# Side-chain recognition between a minibinder and pyrimidine dimer DNA glycosylase

The target is pyrimidine dimer DNA glycosylase.

Target sequence: MTRINVIPVESLCDQHLLAEYKELAPVVLNVVNGKRRNLKGAPKQYKLNEGHVLFFRDKLIYLIERYDQLVAELISRGYVVNYPSLRNQVTSDNRQELAIYLNDYQPTQAAVEENAERIVERLNGMGKITYNRTPVDSSYMVNVMKQTFQF

Starting binder: MIEEAKRLISKLQNGPPDREVFKQAIELYKRALKAAKSEKLKKLYKITIERLEKFVEKEPTQMLKYSVIFYLFMLLYKLQ

Structure prediction before any mutation:
Amino acid sequence: MTRINVIPVESLCDQHLLAEYKELAPVVLNVVNGKRRNLKGAPKQYKLNEGHVLFFRDKLIYLIERYDQLVAELISRGYVVNYPSLRNQVTSDNRQELAIYLNDYQPTQAAVEENAERIVERLNGMGKITYNRTPVDSSYMVNVMKQTFQF
Amino acid sequence: MIEEAKRLISKLQNGPPDREVFKQAIELYKRALKAAKSEKLKKLYKITIERLEKFVEKEPTQMLKYSVIFYLFMLLYKLQ
Repeated sequence: MTRINVIPVESLCDQHLLAEYKELAPVVLNVVNGKRRNLKGAPKQYKLNEGHVLFFRDKLIYLIERYDQLVAELISRGYVVNYPSLRNQVTSDNRQELAIYLNDYQPTQAAVEENAERIVERLNGMGKITYNRTPVDSSYMVNVMKQTFQF
Repeated sequence: MIEEAKRLISKLQNGPPDREVFKQAIELYKRALKAAKSEKLKKLYKITIERLEKFVEKEPTQMLKYSVIFYLFMLLYKLQ
């Protein structure tokens, strides 16, 4: 299941950071290649589950910037990244046809809280996790997340 | 160092993004780095300091505030 986060990339455990890196790119690529351009029924606010990907489908500026942040954080944690940028997906040749999708997004407080709560739910179901490629207890990350985002 | 971490967290949670508090978080991490007993902790603290120094150069935003608070809680739990 695809999840695009709106909390800081450095707050993600390695597993969630890697997962978002892998899952975000197809959302951008499918708009660029024309496979997923329908915006009917797009949610007006960030949401999880049904409509989550659709909410982001016209926010390509946000997604491309988010991807840069994911790549930078992965590199700082010592990972090798084979696909370091999505910026080459928007060219002078396709900018006009992509215009309605090329929007930024500013996460609201509610979106940040909803995202952080779901990340904690995922952490509670995980056995083995790492941060900076070092084993950590999931309870440690749960506590840090709850305290950071105040829930 | 525990009490200082708690003080900085409280300032950020009860106030706006504050570049001076971000600078104080850096200094606290530098003190933790000097006191670190393992190479794993030293490496983690060095990477964190580098990240925080970049944050101080940026316009303080609510999202950067979350990042700094996250790092302060990371430190707090390592010191306990």

All structures and binding outcomes described here are computed predictions, not experimental measurements.

## Binder helix 4 and its neighbours on helix 3

The first variant combines Arg51→Leu, Phe70→Val and Phe73→Asn, and predicted affinity decreases from that of the starting binder, which serves as the baseline. On helix 3, Leu51 gives up a salt bridge to target Glu73 and a hydrogen bond to target Ser76. On helix 4, Val70 no longer reaches target Tyr131, Met141 and Val144, while Asn73 trades packing for a hydrogen bond to target Thr148. Their individual effects cannot be separated.

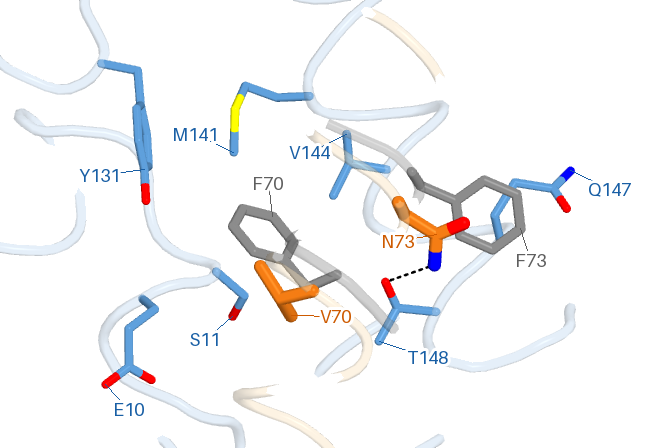
Phe70→Val and Phe73→Asn, with old side chains gray, new ones orange, and target residues including Tyr131, Val144 and Thr148 blue. These views use one predicted model apiece and draw its polar contacts as dashes; the discussion ignores those that don't recur across predictions.

Phe55→Tyr, Tyr66→Val and Phe70→Gln together are predicted to destabilize the complex. Tyr55, on binder helix 3, gains a hydrogen bond to target Glu10, but Val66 on helix 4 loses target Val112 and Gln109. Binder Gln70 loses target Met141 and Val144, nonpolar groups that an amide probably suits less well than a phenyl ring.

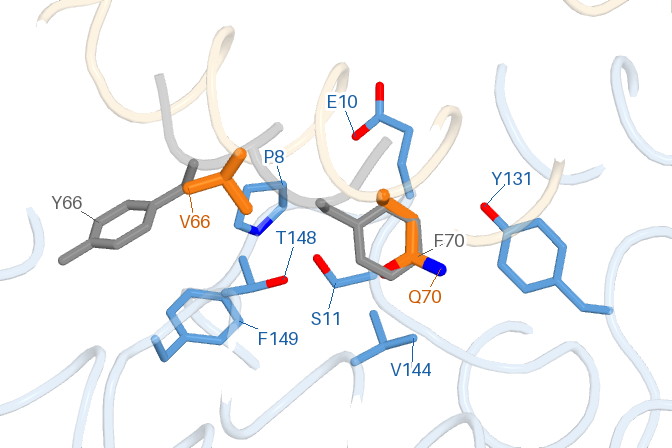
Phe70→Gln and Tyr66→Val beside target Pro8, Glu10, Tyr131 and Phe149.

Ile69→Tyr, on helix 4, is predicted to be strongly deleterious. Both side chains rest against target Thr148, but binder Gln13 on helix 1 loses its hydrogen bond to the backbone of target Gln147. The larger ring may disturb the local fit, although the contacts hardly explain so large a penalty.

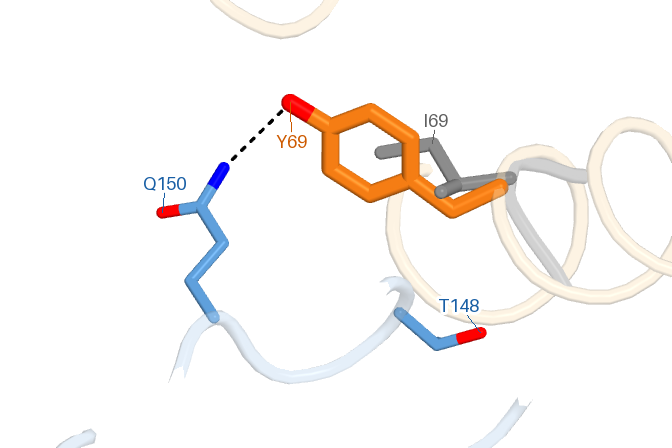
Ile69→Tyr with target Thr148 and Gln150.

With Arg51→Thr, Phe70→Asp and Met74→Leu, predicted affinity decreases sharply. The binder cannot be placed reliably, so its new contacts are unknown. Plausibly, it suffers from removing the charged partner of target Glu73 and bringing a carboxylate to a largely nonpolar patch beside the target's acidic Glu10.

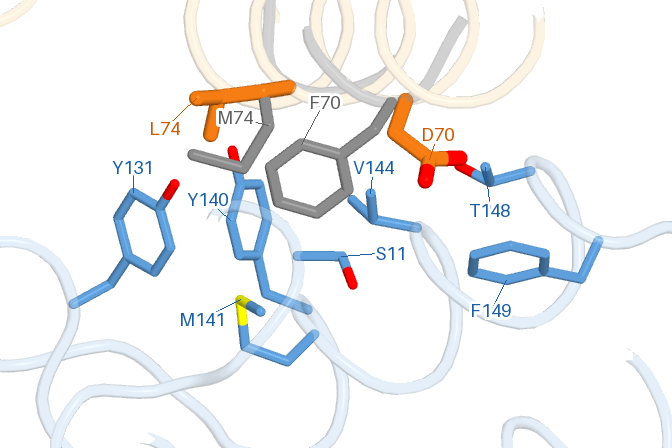
Phe70→Asp and Met74→Leu, laid onto the baseline pose, near target Tyr131, Tyr140, Met141 and Val144.

The variant carrying Phe70→Thr, Met74→Leu and Tyr77→Thr is far inferior by the score. Binder Thr70 hydrogen-bonds to target Ser11 but loses the ring's other partners. Binder Leu74 retains only target Tyr131, and Thr77 merely grazes target Tyr140, where tyrosine also covered target Asn143 and Val144. The likely cost is the packing lost along successive turns of helix 4.

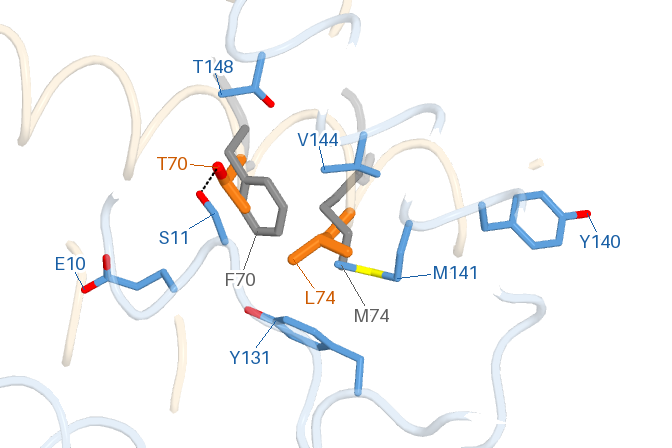
Phe70→Thr and Met74→Leu among target Ser11, Tyr131, Tyr140 and Val144.

Phe55→Tyr on its own is predicted to be deleterious. The phenylalanine only brushes target Glu10, whereas tyrosine lies against it and forms a hydrogen bond. These added contacts do not explain the result; perhaps the bond fails to repay the cost of stripping water from both polar groups.

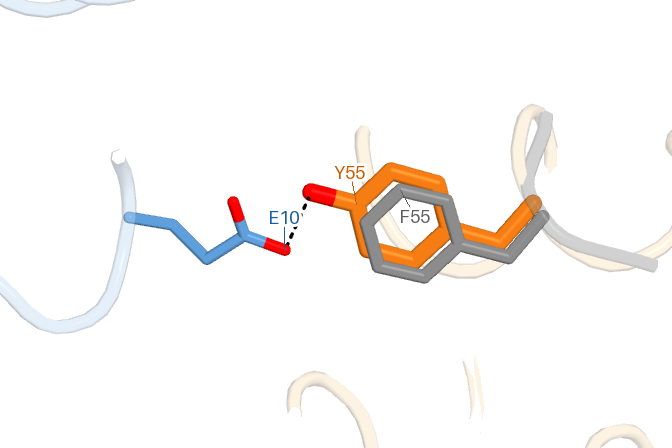
Phe55→Tyr next to target Glu10.

## Along the target helix from Tyr140 to Phe149

Leu44→Ile, Phe73→Asn and Tyr77→His are predicted to be neutral as a set. Ile44, on binder helix 3, loses leucine's contacts with target Tyr131 and Asn132. Meanwhile, binder Asn73 and His77 form hydrogen bonds to target Thr148 and Gln147, respectively. Gains and losses may cancel, and the starting binder remains the baseline.

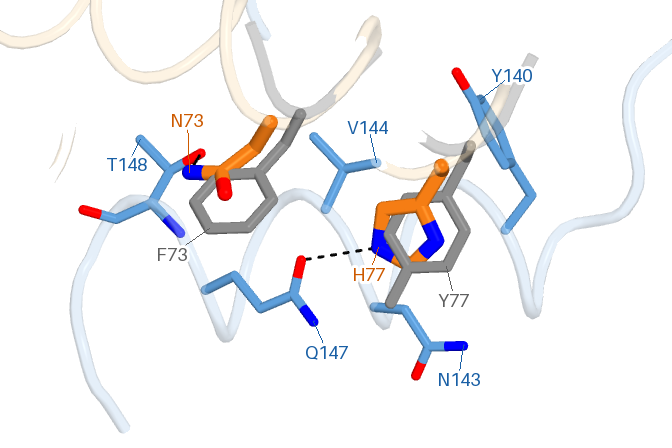
Tyr77→His and Phe73→Asn opposite target Tyr140, Gln147 and Thr148.

Tyr66→Phe leaves predicted affinity essentially unchanged and is not retained. The ring still sits against target Pro8, Val112 and Phe149. Removing the hydroxyl eliminates a hydrogen bond to target Gln109, which therefore appears to contribute little.

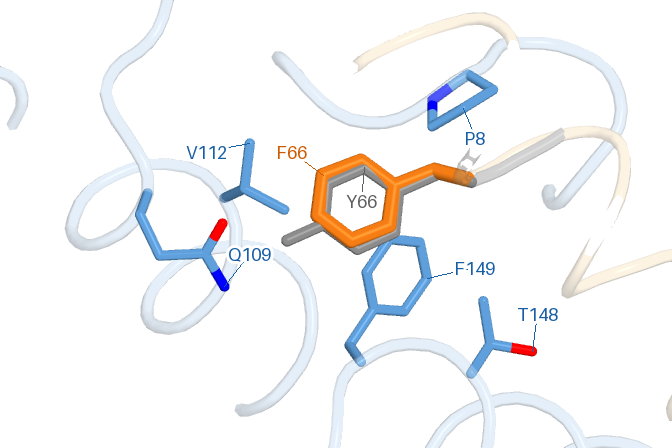
Tyr66→Phe with target Pro8, Gln109, Val112 and Phe149.

Met74→Ile is about level with the baseline by the score and is also set aside. Isoleucine keeps the packing against target Tyr140 and Val144, while contact with target Tyr131 and a backbone hydrogen bond to target Tyr140 disappear. Binder Met63 additionally reaches target Ile7. The remaining nonpolar contact seems sufficient.

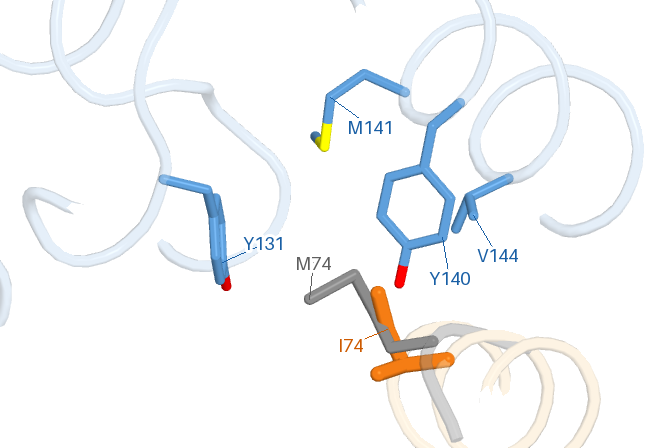
Met74→Ile facing target Tyr131, Tyr140 and Val144.

Combining Tyr66→Phe, Phe70→Met and Phe73→Tyr is predicted to destabilize the complex severely. The binder adopts a different pose: its Phe66 takes over much of the patch formerly held by Phe70, its Met70 reaches target Val136, and its Tyr73 lies on target Tyr140 and Val144. Since Tyr66→Phe alone is neutral, the other substitutions, or the combination, probably cause the shift.

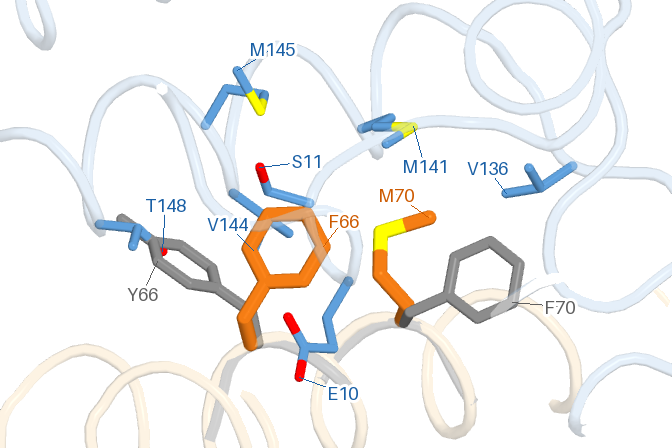
Tyr66→Phe and Phe70→Met, with the old binder laid onto the new pose, near target Val136, Met141, Val144 and Met145.

Phe73→Asn alone is predicted to stabilize the complex, and this variant becomes the baseline. Where the ring lay against target Gln147 and Thr148, asparagine touches target Val144 and Gln147 and hydrogen-bonds to Thr148. Binder Met63 also gains contact with target Ile7. A small amide seems to suit these polar neighbours on the target helix, a benefit that accompanying substitutions may have masked earlier.

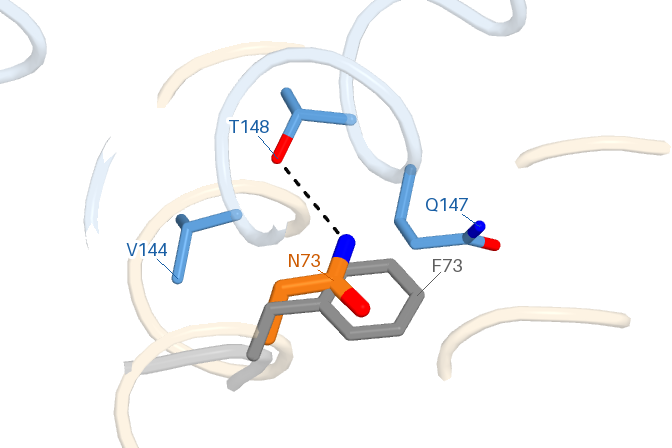
Phe73→Asn beside target Val144, Gln147 and Thr148.

Predicted affinity decreases with Asn73→Gln, so asparagine stays. Glutamine keeps contact with target Gln147 but loses target Val144 and the hydrogen bond to target Thr148. Binder Met74 and Tyr77 lose interactions too. Because the amide is conserved, the extra methylene probably puts it out of position.

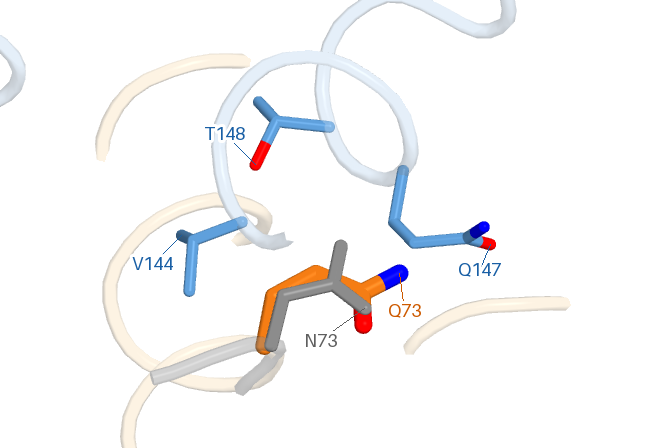
Asn73→Gln with target Val144, Gln147 and Thr148.

## The rim and the centre of the interface

Gln13→Asn, Arg51→Lys and Tyr66→Leu together are predicted to be beneficial, and all three enter the baseline. Binder Asn13 loses hydrogen bonds to the backbone of target Gln147 and Thr148. Binder Leu66 keeps target Pro8 and Phe149 but not Val112. Binder Lys51 preserves the salt bridge to target Glu73, while shedding hydrogen bonds to target Ser76 and Asn132 and a close approach to target Arg77. Relief of that like-charge repulsion may help, but the contacts mostly show losses, and no single substitution can be credited.

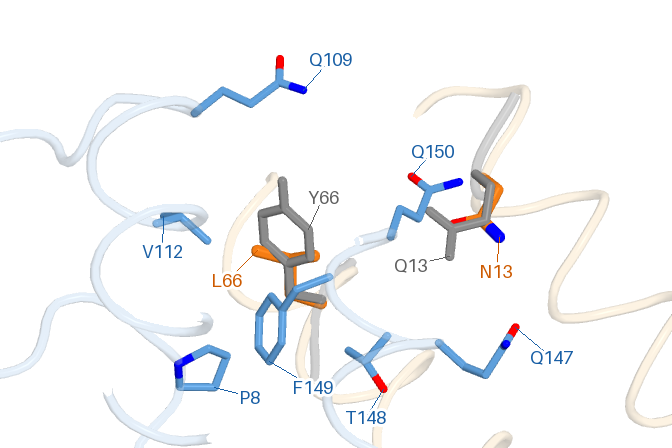
Tyr66→Leu and Gln13→Asn near target Pro8, Val112, Gln147, Phe149 and Gln150.

Gln24→Glu, Leu44→Ile and Ser67→Ala make little difference to predicted affinity and are not carried forward. Position 24, on binder helix 2, has no persistent target contact with either side chain. Binder Ile44 again loses target Tyr131 and Asn132, and Ala67 on helix 4 exchanges a hydrogen bond to target Glu10 for packing against target Pro8. The lost interactions appear dispensable in this combination.

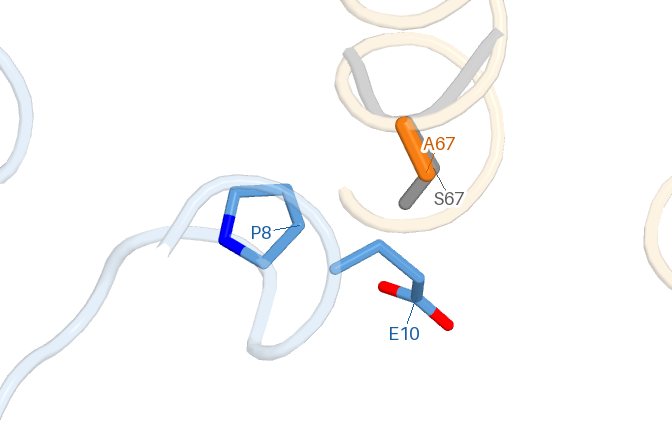
Ser67→Ala beside target Pro8 and Glu10.

Ser67→Met, Met74→Ala and Lys78→Ile are jointly predicted to be highly deleterious. Binder Met67 touches target Pro8 and Glu10 but lacks serine's hydrogen bond. Binder Ala74 scarcely reaches target Tyr140 and Val144, and Ile78 loses lysine's contact with the same tyrosine. Uncovering this part of the target helix is a plausible cause.

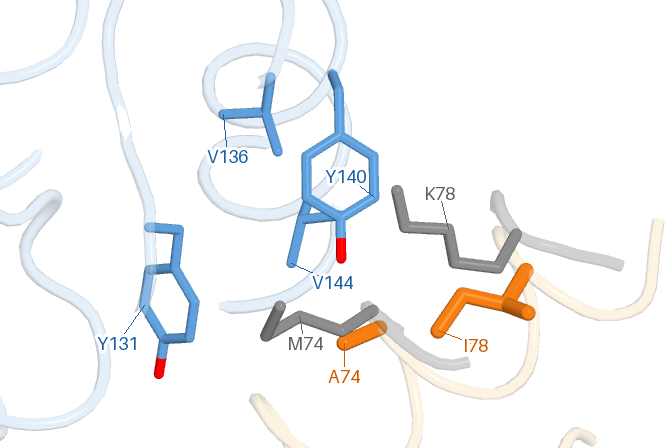
Met74→Ala and Lys78→Ile opposite target Tyr131, Tyr140 and Val144.

Lys40→Asn, on helix 3, is predicted to be neutral, and the baseline stands. Either side chain contacts target Thr134, suggesting that the positive charge matters little here. A new salt bridge from binder Lys51 to target Glu10 brings no evident net gain.

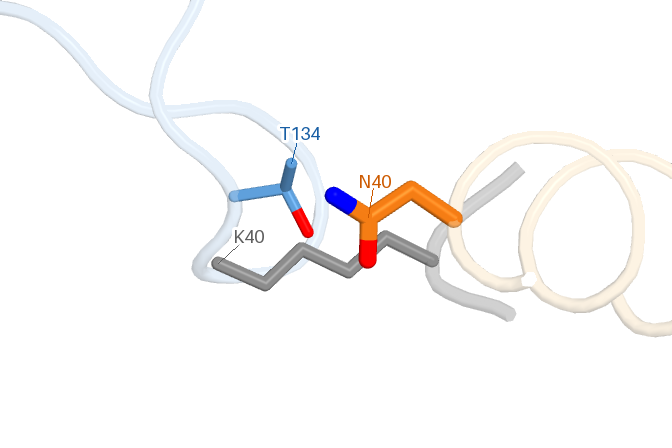
Lys40→Asn next to target Thr134.

Phe70→Tyr is inferior to the baseline by the score. Tyrosine keeps target Glu10, Ser11 and Val144 but loses target Tyr131 and Met141, and binder Met74 stops packing against target Tyr140. The site seems to accommodate even an added hydroxyl poorly.

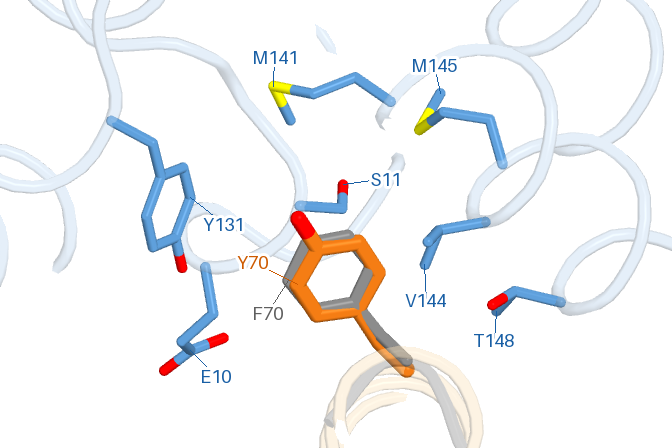
Phe70→Tyr among target Glu10, Ser11, Tyr131, Met141 and Val144.

## The interface as a whole

The best design carries Gln13→Asn, Arg51→Lys, Tyr66→Leu and Phe73→Asn. It is far superior to the starting binder by the score, and its interface is predicted with confidence.

Final binder: MIEEAKRLISKLNNGPPDREVFKQAIELYKRALKAAKSEKLKKLYKITIEKLEKFVEKEPTQMLKLSVIFYLNMLLYKLQ

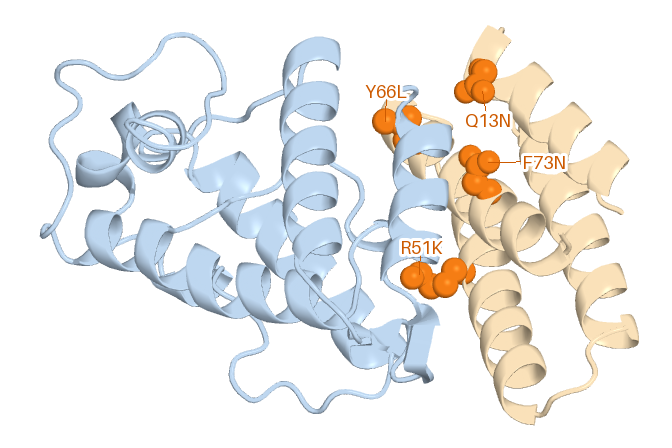
The final complex, with the target pale blue, the binder pale orange, and side chains that differ from the start as orange spheres.

The predictions favor an interface carried by binder helix 4, with Phe70 spanning target Glu10, Ser11, Tyr131, Met141 and Val144. Every variant replacing this ring fares worse, although only tyrosine is tested alone. Nearby, they favor covering target Tyr140 and Val144 with methionine or isoleucine at binder position 74 and a ring at 77. Binder position 73 does best with asparagine, which hydrogen-bonds to target Thr148. Binder position 66 suits a sizeable hydrophobic group against target Pro8 and Phe149, with no need for a hydroxyl, and the best design keeps a positive charge at 51 facing target Glu73.

On the binder, the predictions disfavor tyrosine at 55, 69 or 70, glutamine in place of Asn73, and combinations that put small or polar side chains at 70 or alanine at 74. They reward an added hydrogen bond only in some settings, and most consistently favor keeping the nonpolar centre of the site covered.